# Side-chain swaps in a nanobody against a C-type lectin-like target

The target was C-type lectin domain family 2 member D-like, from Durocryptodira.

Target sequence: VALKLGFDPPRSPAVPWCPDGWVGYLGKCYYFSEAEGNWTFSQSNCSSFGASLATIDTLPEKAFMLRYKGLSEHWIGLRREEGEPWRWVNGAEFNNLFEIRANGNCAYLNDKAVGSSWCHTLRNWICAQRDAYTKD

Starting nanobody, numbered sequentially along the chain: QVQLQESGGGLVQPGGSLRLSCAASGSISSIASMGWYRQDPGKGRELVALINSRGTTLYAGSVKGRFTISRDNAKNTVYLEMSSLKPEDTAVYYCNAEVRIGRFSDEQFWGQGTQVTVSS

Here is the predicted structure of the unmutated complex.
């Protein structure tokens, strides 16, 4: 058996199930890219997996993402048009859950907090989707 | 506090080649990436190519396979090798440098632009 250890995930409803290479946290699966891209490329990459750039619903979720991503800056699914309110990729308006630093139009995580910058900057990125147990 | 000097633009026939150069000076140790954008009169600037200090590149789809970006870190210079040029590549090409000025602060610096014209 090559590197495929070959088994469908457990069908137990108590265990979050995520694809290989993704990390589960509280009903969602996250992918922390090793590659870099601009914001739009990053979102397109996430969409090719049926996911999106990560949204953040709670402060514990933000803390998890900051811890797991390590030191590299990672795009998240939060952007704005110049002069407009911040919006998540799912369409929801940003509810000021956390401060977004600087004056850019695309948001990212640095080692401690959320920044913003020009959307063409090359960064790692985080995709997220609901895990297989909670999808319907 | 970063100055960008472009060169290499001009008039070429379709199918021709040009090499653009952009040299950075000033506070160059803080440059995170450099690249090229282009603009038709009355329109916004469009990405052509980017390269960061680790050598990661990104190209616009319209130029991929025809244009090559490279960076000489010792000279703080970015190059754009343009081949198989088409009339639609006619534009003013601007060099860009992205500079980290604080933990969360980035600043974009732009050259003056160099005209590329592709016509018979």
């Amino acid at each position: 058996v090559a590197l495929k250890l070959g088994f469908d995930p457990p069908r137990s409803p108590a265990v979050p199930w995520c694809p290989d290479g993704w990390v589960g946290y509280l009903g969602k699966c996250y992918y922390f890219s090793e590659a870099e891209g601009n914001w739009t490329f990053s979102q397109s990459n996430c969409s090719s997996f049926g996911a999106s750039l990560a949204t953040i619903d709670t402060l514990p979720e933000k803390a998890f993402m900051l811890r797991y991503k390590g030191l590299s800056e990672h795009w998240i699914g939060l952007r704005r048009e110049e002069g407009e309110p911040w919006r998540w990729v799912n369409g929801a308006e940003f509810n000021n859950l956390f401060e977004i630093r600087a004056n850019g139009n695309c948001a990212y995580l640095n080692d401690k907090a959320v920044g913003s910058s020009w959307c063409h900057t090359l960064r790692n990125w985080i995709c997220a989707q609901r895990d297989a147990y909670t999808k319907d | 506090q970063v100055q960008l000097q472009e060169s290499g633009g001009g008039l070429v026939q379709p199918g021709g080649s040009l090499r653009l150069s952009c040299a950075a000076s000033g506070s160059i140790s803080s440059i995170a990436s450099m690249g090229w954008y282009r603009q038709d009169p009355g329109k916004g600037r469009e990405l052509v190519a980017l390269i960061n200090s680790r050598g990661t590149t990104l190209y616009a789809g319209s130029v991929k396979g025809r244009f090559t970006i490279s960076r000489d870190n010792a000279k703080n210079t970015v190059y754009l090798e343009m081949s198989s040029l088409k009339p639609e590549d006619t534009a003013v090409y601007y060099c860009n440098a992205e500079v980290r000025i604080g933990r969360f602060s980035d600043e974009q610096f732009w050259g003056q632009g160099t005209q590329v014209t592709v016509s018979s």

All structures and binding outcomes described here were predicted by computation, and none was measured.

## 1. L58A

The modeled complex suggested that L58A tightened binding relative to the starting design. In the binder's CDR2, L58 had rested against target residues N38 and L122. Alanine kept the contact with L122 but no longer reached N38, and binder N52 also came away from L122. Lost contacts do not explain a gain, although the leucine may have been a little crowded there. This variant became the running best.

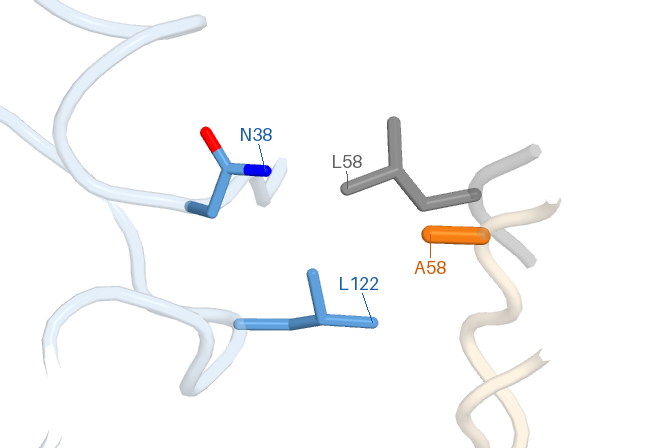
L58A beside target N38 and L122, with the old side chain in gray, the new one in orange and the target's residues in blue. These views use one predicted model apiece and draw its polar contacts as dashes; the description keeps to bonds found in a majority of the models.

## 2. E98I

After E98I, the binder was predicted to lose a great deal of affinity relative to the running best. E98, in CDR3, had lain against target T121 and hydrogen bonded to it, whereas isoleucine only grazed target W118. Binder Y37 and N96 both lost their packing against W118, and Y37 lost a hydrogen bond to target H120. I suspect that isoleucine fitted poorly among these particular neighbors and unsettled them. The swap was dropped.

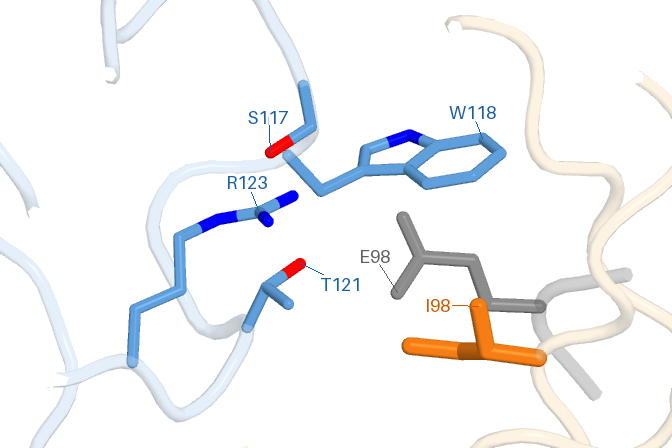
E98I with target residues S117, W118, T121 and R123.

## 3. Q108Y

In silico, the affinity of Q108Y was on par with the running best. The CDR3 glutamine had leaned on target W118, and tyrosine kept that contact while adding a hydrogen bond to the W118 backbone. Target R123 traded its salt bridge with binder D106 for one with E98, and D106 hydrogen bonded to the target's own Y108. Binder R103 also came near the like charge of target K112. These changes may have canceled out, and Q108 stayed.

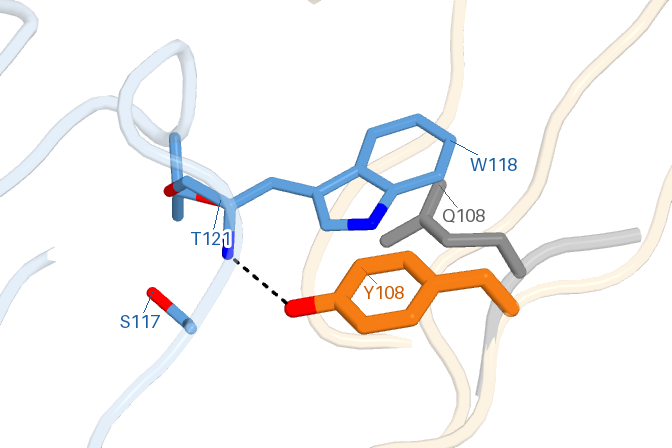
Q108Y near target S117, W118 and T121.

## 4. T57S

Judged against the running best, the predicted hold of T57S was neither firmer nor looser. Threonine and serine at this CDR2 position both just brushed target L122, so the missing methyl group probably had little to do at the interface. Binder N52 regained its contact with L122 to no evident benefit, and T57 was retained.

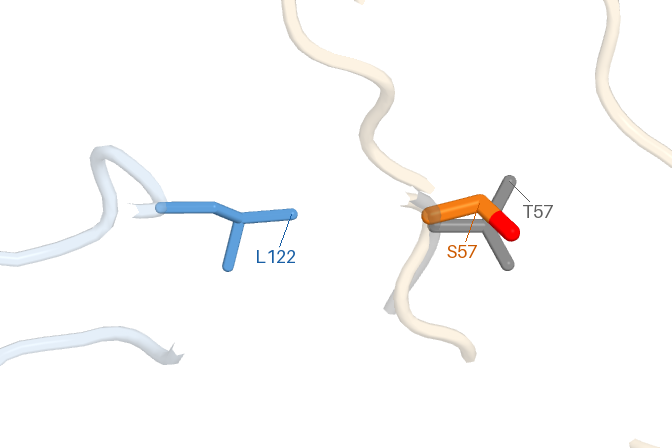
T57S next to target L122.

## 5. N96F

The modeled complex indicated that N96F bound more tightly than the running best. Both side chains, at the base of CDR3, touched target W118, but a phenyl ring offers an indole a much broader nonpolar surface than an amide does. Binder L47 and L50 now reached W118 too, while W110 let go of it. Target H120 lost its hydrogen bond with binder Y37 and its contact with L50, and binder R103 approached target K112.

I read this as a better hydrophobic seat for the tryptophan, worth more than the contacts surrendered. N96F joined L58A in the running best.

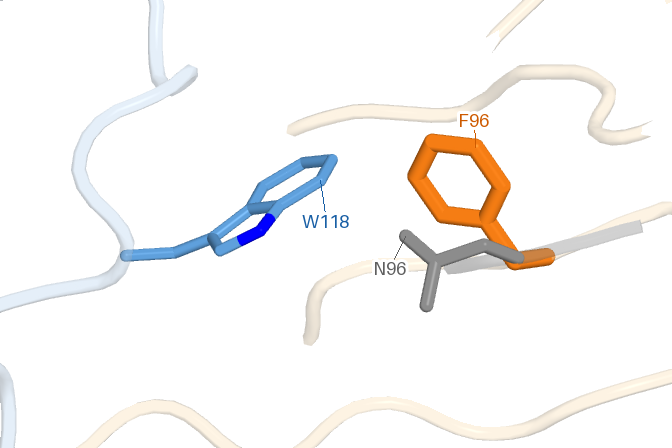
N96F alongside target W118.

## 6. R54K

With R54K, the binder's expected affinity was level with that of the running best. R54, in CDR2, had lain along target E36 and formed a salt bridge with it. Lysine preserved the bridge and exchanged the packing for a hydrogen bond to target S72, while binder L50 and N52 picked up target H120 and L122, respectively. Either long, positive side chain apparently satisfied the glutamate. The arginine stayed.

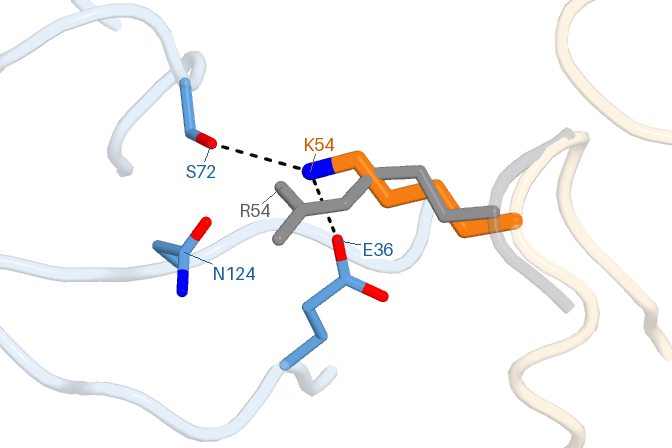
R54K among target residues E36, S72 and N124.

## 7. T56S

The computed affinity of T56S declined relative to the running best. T56, also in CDR2, had hydrogen bonded to target E36 while nestling against both E36 and L122. Serine maintained the interactions with E36 but lost L122. Binder R103 moved away from the like charge of target K112, which should hardly have hurt, so the likely cost was the missing methyl group against the leucine. T56 was kept.

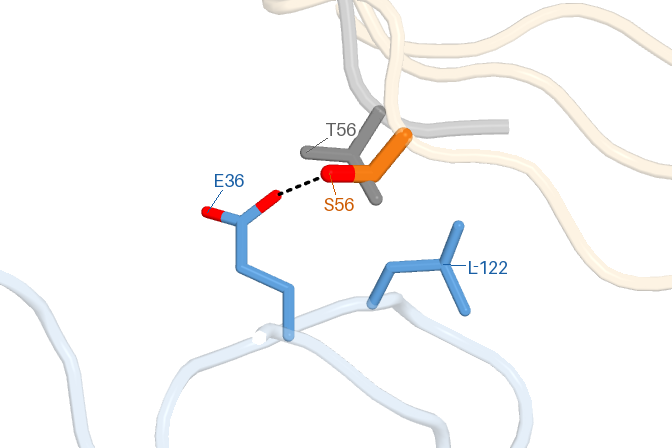
T56S with target E36 and L122.

## 8. R54N

Compared with the running best, the predicted grip of R54N was far looser. Arginine had paired with target E36, but with asparagine the nanobody could not be placed reliably on the target, leaving no new contacts to interpret. A short, neutral amide cannot make a salt bridge. Since lysine had been tolerated, losing a positive charge within reach of E36 was the probable cause, and the swap was discarded.

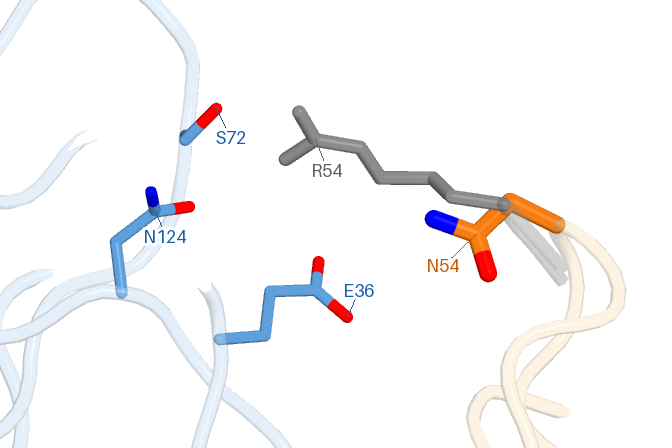
R54N shown with target E36, S72 and N124.

## 9. Q108P

The model suggested that Q108P loosened binding versus the running best. Proline still touched target W118, as glutamine had, but binder L47 and L50 both lost that tryptophan, and binder R54 no longer lay snugly against target E36. Proline restricts the backbone and removes an amide hydrogen, so it may have distorted the end of CDR3 enough to shift how the nanobody sat. Q108 remained.

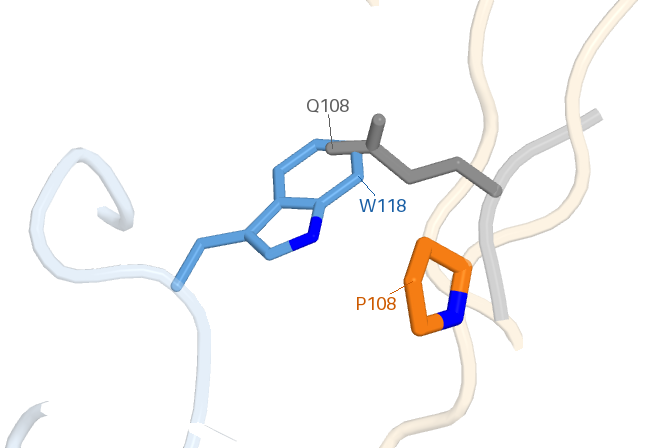
Q108P beside target W118.

## 10. R54V

After R54V, the binder showed a large predicted loss of affinity against the running best. No trustworthy arrangement of the complex emerged. Valine has neither the length nor the charge to replace the arginine's salt bridge with target E36. With a polar and a nonpolar neutral residue both faring badly, the case for a positive charge here grew stronger, and R54 stayed.

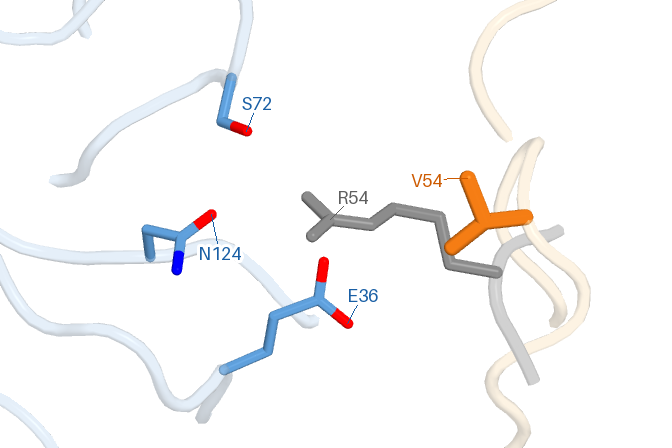
R54V with target residues E36, S72 and N124.

## 11. F96R

In silico, the affinity of F96R fell far below that of the running best. Arginine still lay against target W118, but binder L47 lost both W118 and H120, and binder F104 lost target V114. Binder Y37 and L50 recovered their interactions with H120, and N52 its contact with target L122, without rescuing the variant. Although arginine can stack on tryptophan, placing a charge among these nonpolar side chains probably cost more than stacking could repay. F96 was retained.

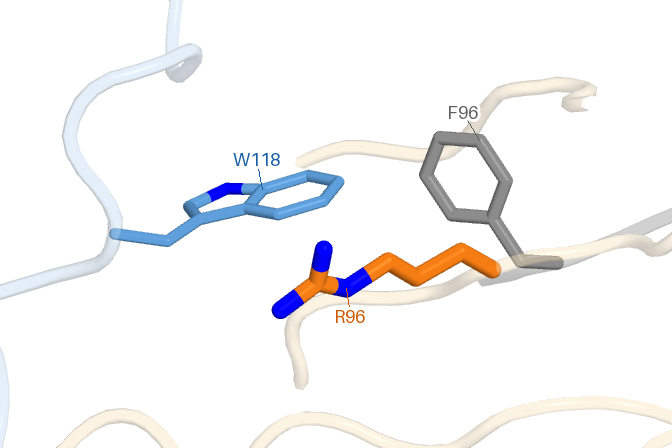
F96R next to target W118.

## 12. T57V

Set against the running best, the modeled hold of T57V was essentially the same. Valine skimmed target L122 as lightly as threonine had, and no other contact changed. Because this swap replaces a hydroxyl with a methyl while preserving the shape, the hydroxyl seemed to contribute little. The swap was not carried forward.

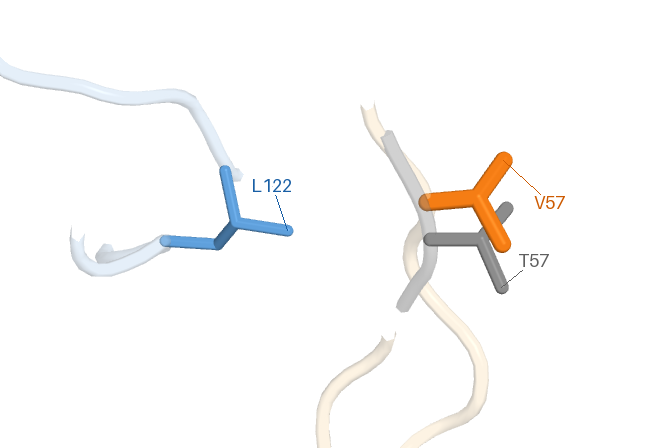
T57V near target L122.

## 13. F104D

The modeled complex pointed to weaker binding for F104D than for the running best. The CDR3 phenylalanine had spread across a target patch formed by R101, N110, A113, V114 and G115. Aspartate held on to R101 alone, gaining a salt bridge there but also sitting near the negative charge of target D111. The ion pair apparently could not make up for the lost surface and the likely repulsion, and F104 stayed.

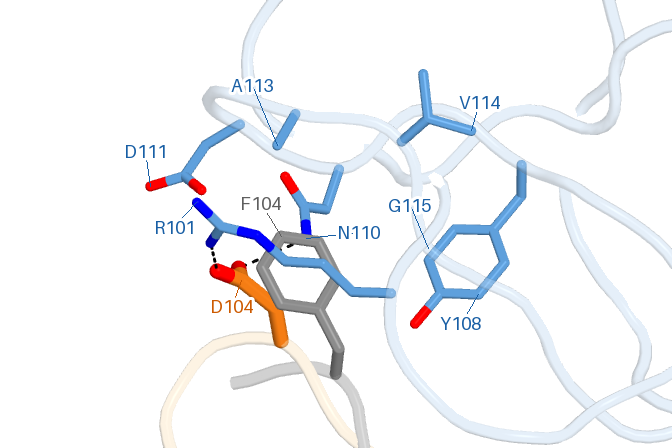
F104D with target R101, Y108, N110, D111, A113, V114 and G115.

## 14. F96S

Following F96S, the binder was expected to have less affinity than the running best. Serine made no stable contact with the target, and binder L47 and L50 also withdrew from target W118. Binder W110 returned to W118, and Y37 and L50 to target H120, much as before N96F, while binder R54 lost its packing against target E36. The setback was smaller than with F96R, suggesting that an underfilled site was easier to bear than a bulky charge. The phenylalanine was kept.

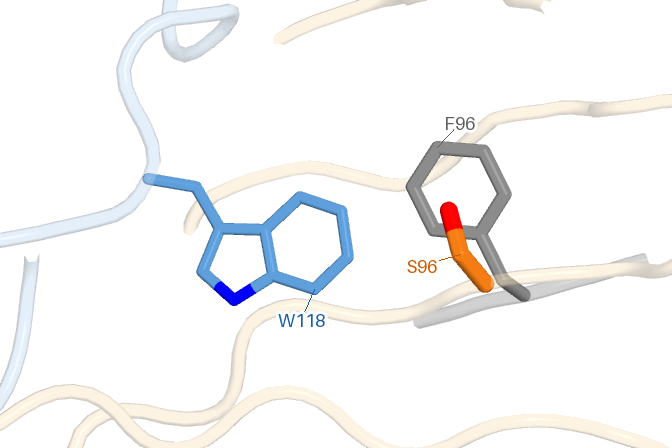
F96S alongside target W118.

## 15. T56F

The computed affinity of T56F dropped sharply relative to the running best. Threonine had contacted both target E36 and L122, but the new complex was too uncertain to show what phenylalanine did. The ring cannot supply the hydrogen bond to E36 and was plausibly too large for the space. The swap was rejected.

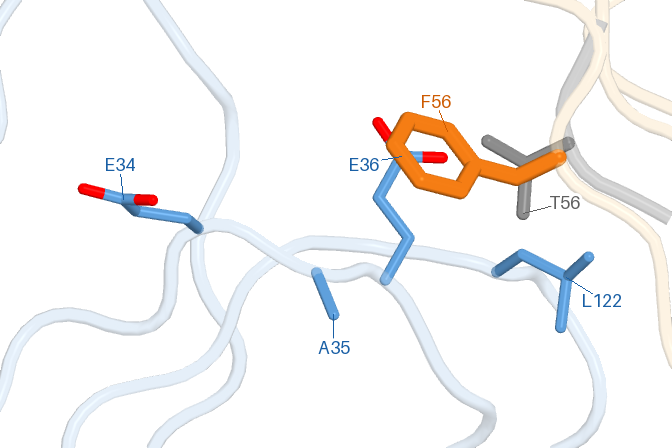
T56F with target E34, A35, E36 and L122.

## 16. T57A

Judged against the running best, T57A was predicted to hold the target about as firmly. Alanine made the same glancing contact with target L122 as threonine, with no changes elsewhere. Serine, valine and alanine had now all been neutral, as one would expect of a side chain at the margin of the interface. T57 remained.

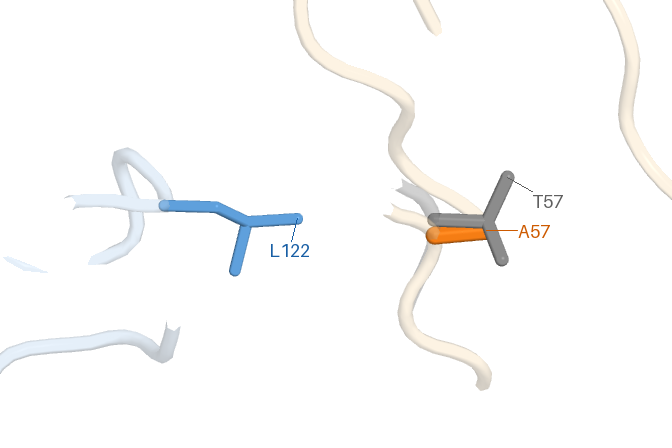
T57A beside target L122.

## 17. T56I

The modeling suggested that T56I greatly loosened binding versus the running best, and it yielded no dependable binding geometry. Isoleucine shares threonine's branching and might have suited target L122, but it is larger and lacks the hydroxyl that bonded to target E36. Together with serine and phenylalanine, it implied that this position needed hydroxyl and methyl in a compact side chain, although added bulk and the lost bond could not be told apart. T56 stayed.

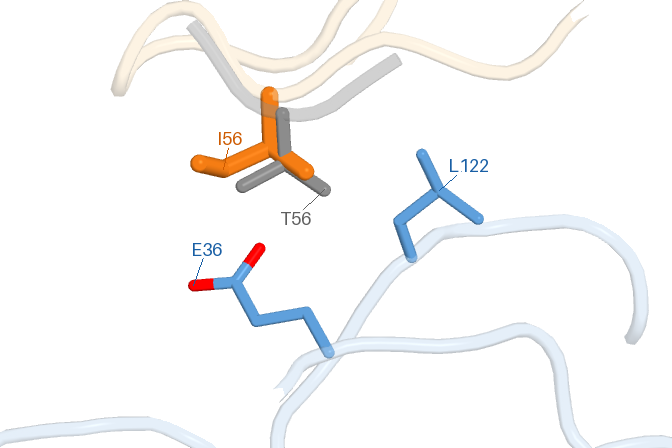
T56I near target E36 and L122.

## 18. E98V

After E98V, the binder showed a predicted gain in affinity over the running best. Valine gave up the glutamate's hydrogen bond to target T121 and settled against target W118. Binder Q108 lost its contact with W118, and binder N52 lost a hydrogen bond to the backbone of target L122. Replacing a charge with a compact nonpolar group beside the tryptophan probably outweighed those losses.

Isoleucine, only one carbon larger, had done very badly here. It had been tried alongside N96, however, and valine alongside F96, so the difference could reflect size, surroundings or both. E98V was carried forward.

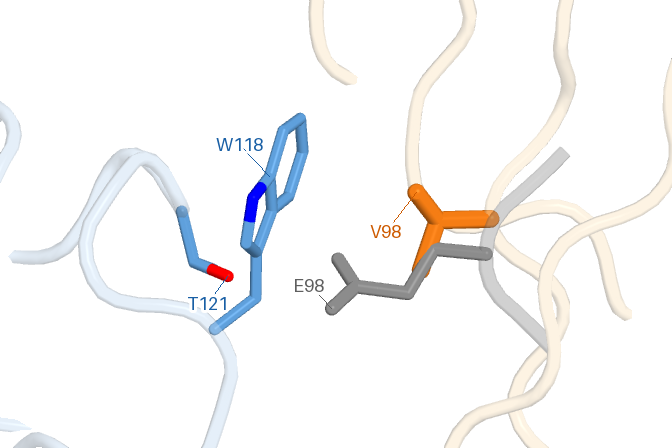
E98V with target W118 and T121.

## The final design and what the target favors

The best design overall was L58A+N96F+E98V. It was predicted to bind far better than the starting nanobody, and its interface was modeled with confidence.

Final sequence: QVQLQESGGGLVQPGGSLRLSCAASGSISSIASMGWYRQDPGKGRELVALINSRGTTAYAGSVKGRFTISRDNAKNTVYLEMSSLKPEDTAVYYCFAVVRIGRFSDEQFWGQGTQVTVSS

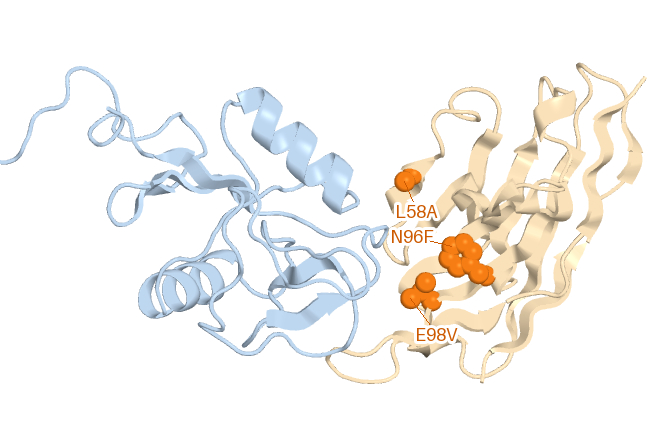
The whole final complex, with the target in pale blue, the binder in pale orange and the side chains of L58A+N96F+E98V as orange spheres.

The predictions favored a nonpolar cradle for target W118, built from binder Y37, L47, L50, F96 and V98, with L47 also reaching target H120. An aromatic ring did best among the residues tried at position 96, and a compact valine suited position 98 in its company.

Around target E36, they favored specific polar chemistry from the binder: a long positive side chain at 54, either arginine or lysine, and threonine at 56, which hydrogen bonded to E36 while touching target L122. Alanine was preferred to leucine at 58, and position 57 tolerated every small residue tried. In CDR3, the broad ring of F104 suited the target patch around R101 and G115. Binder N52 also hydrogen bonded to E36, and binder R100 formed a salt bridge with target E73, but neither was varied, so their worth remained untested.

The binder swaps to avoid, on these predictions, were short neutral residues at 54, serine or larger hydrophobic residues at 56, arginine or serine at 96, aspartate at 104, proline at 108, and isoleucine at 98, at least alongside N96.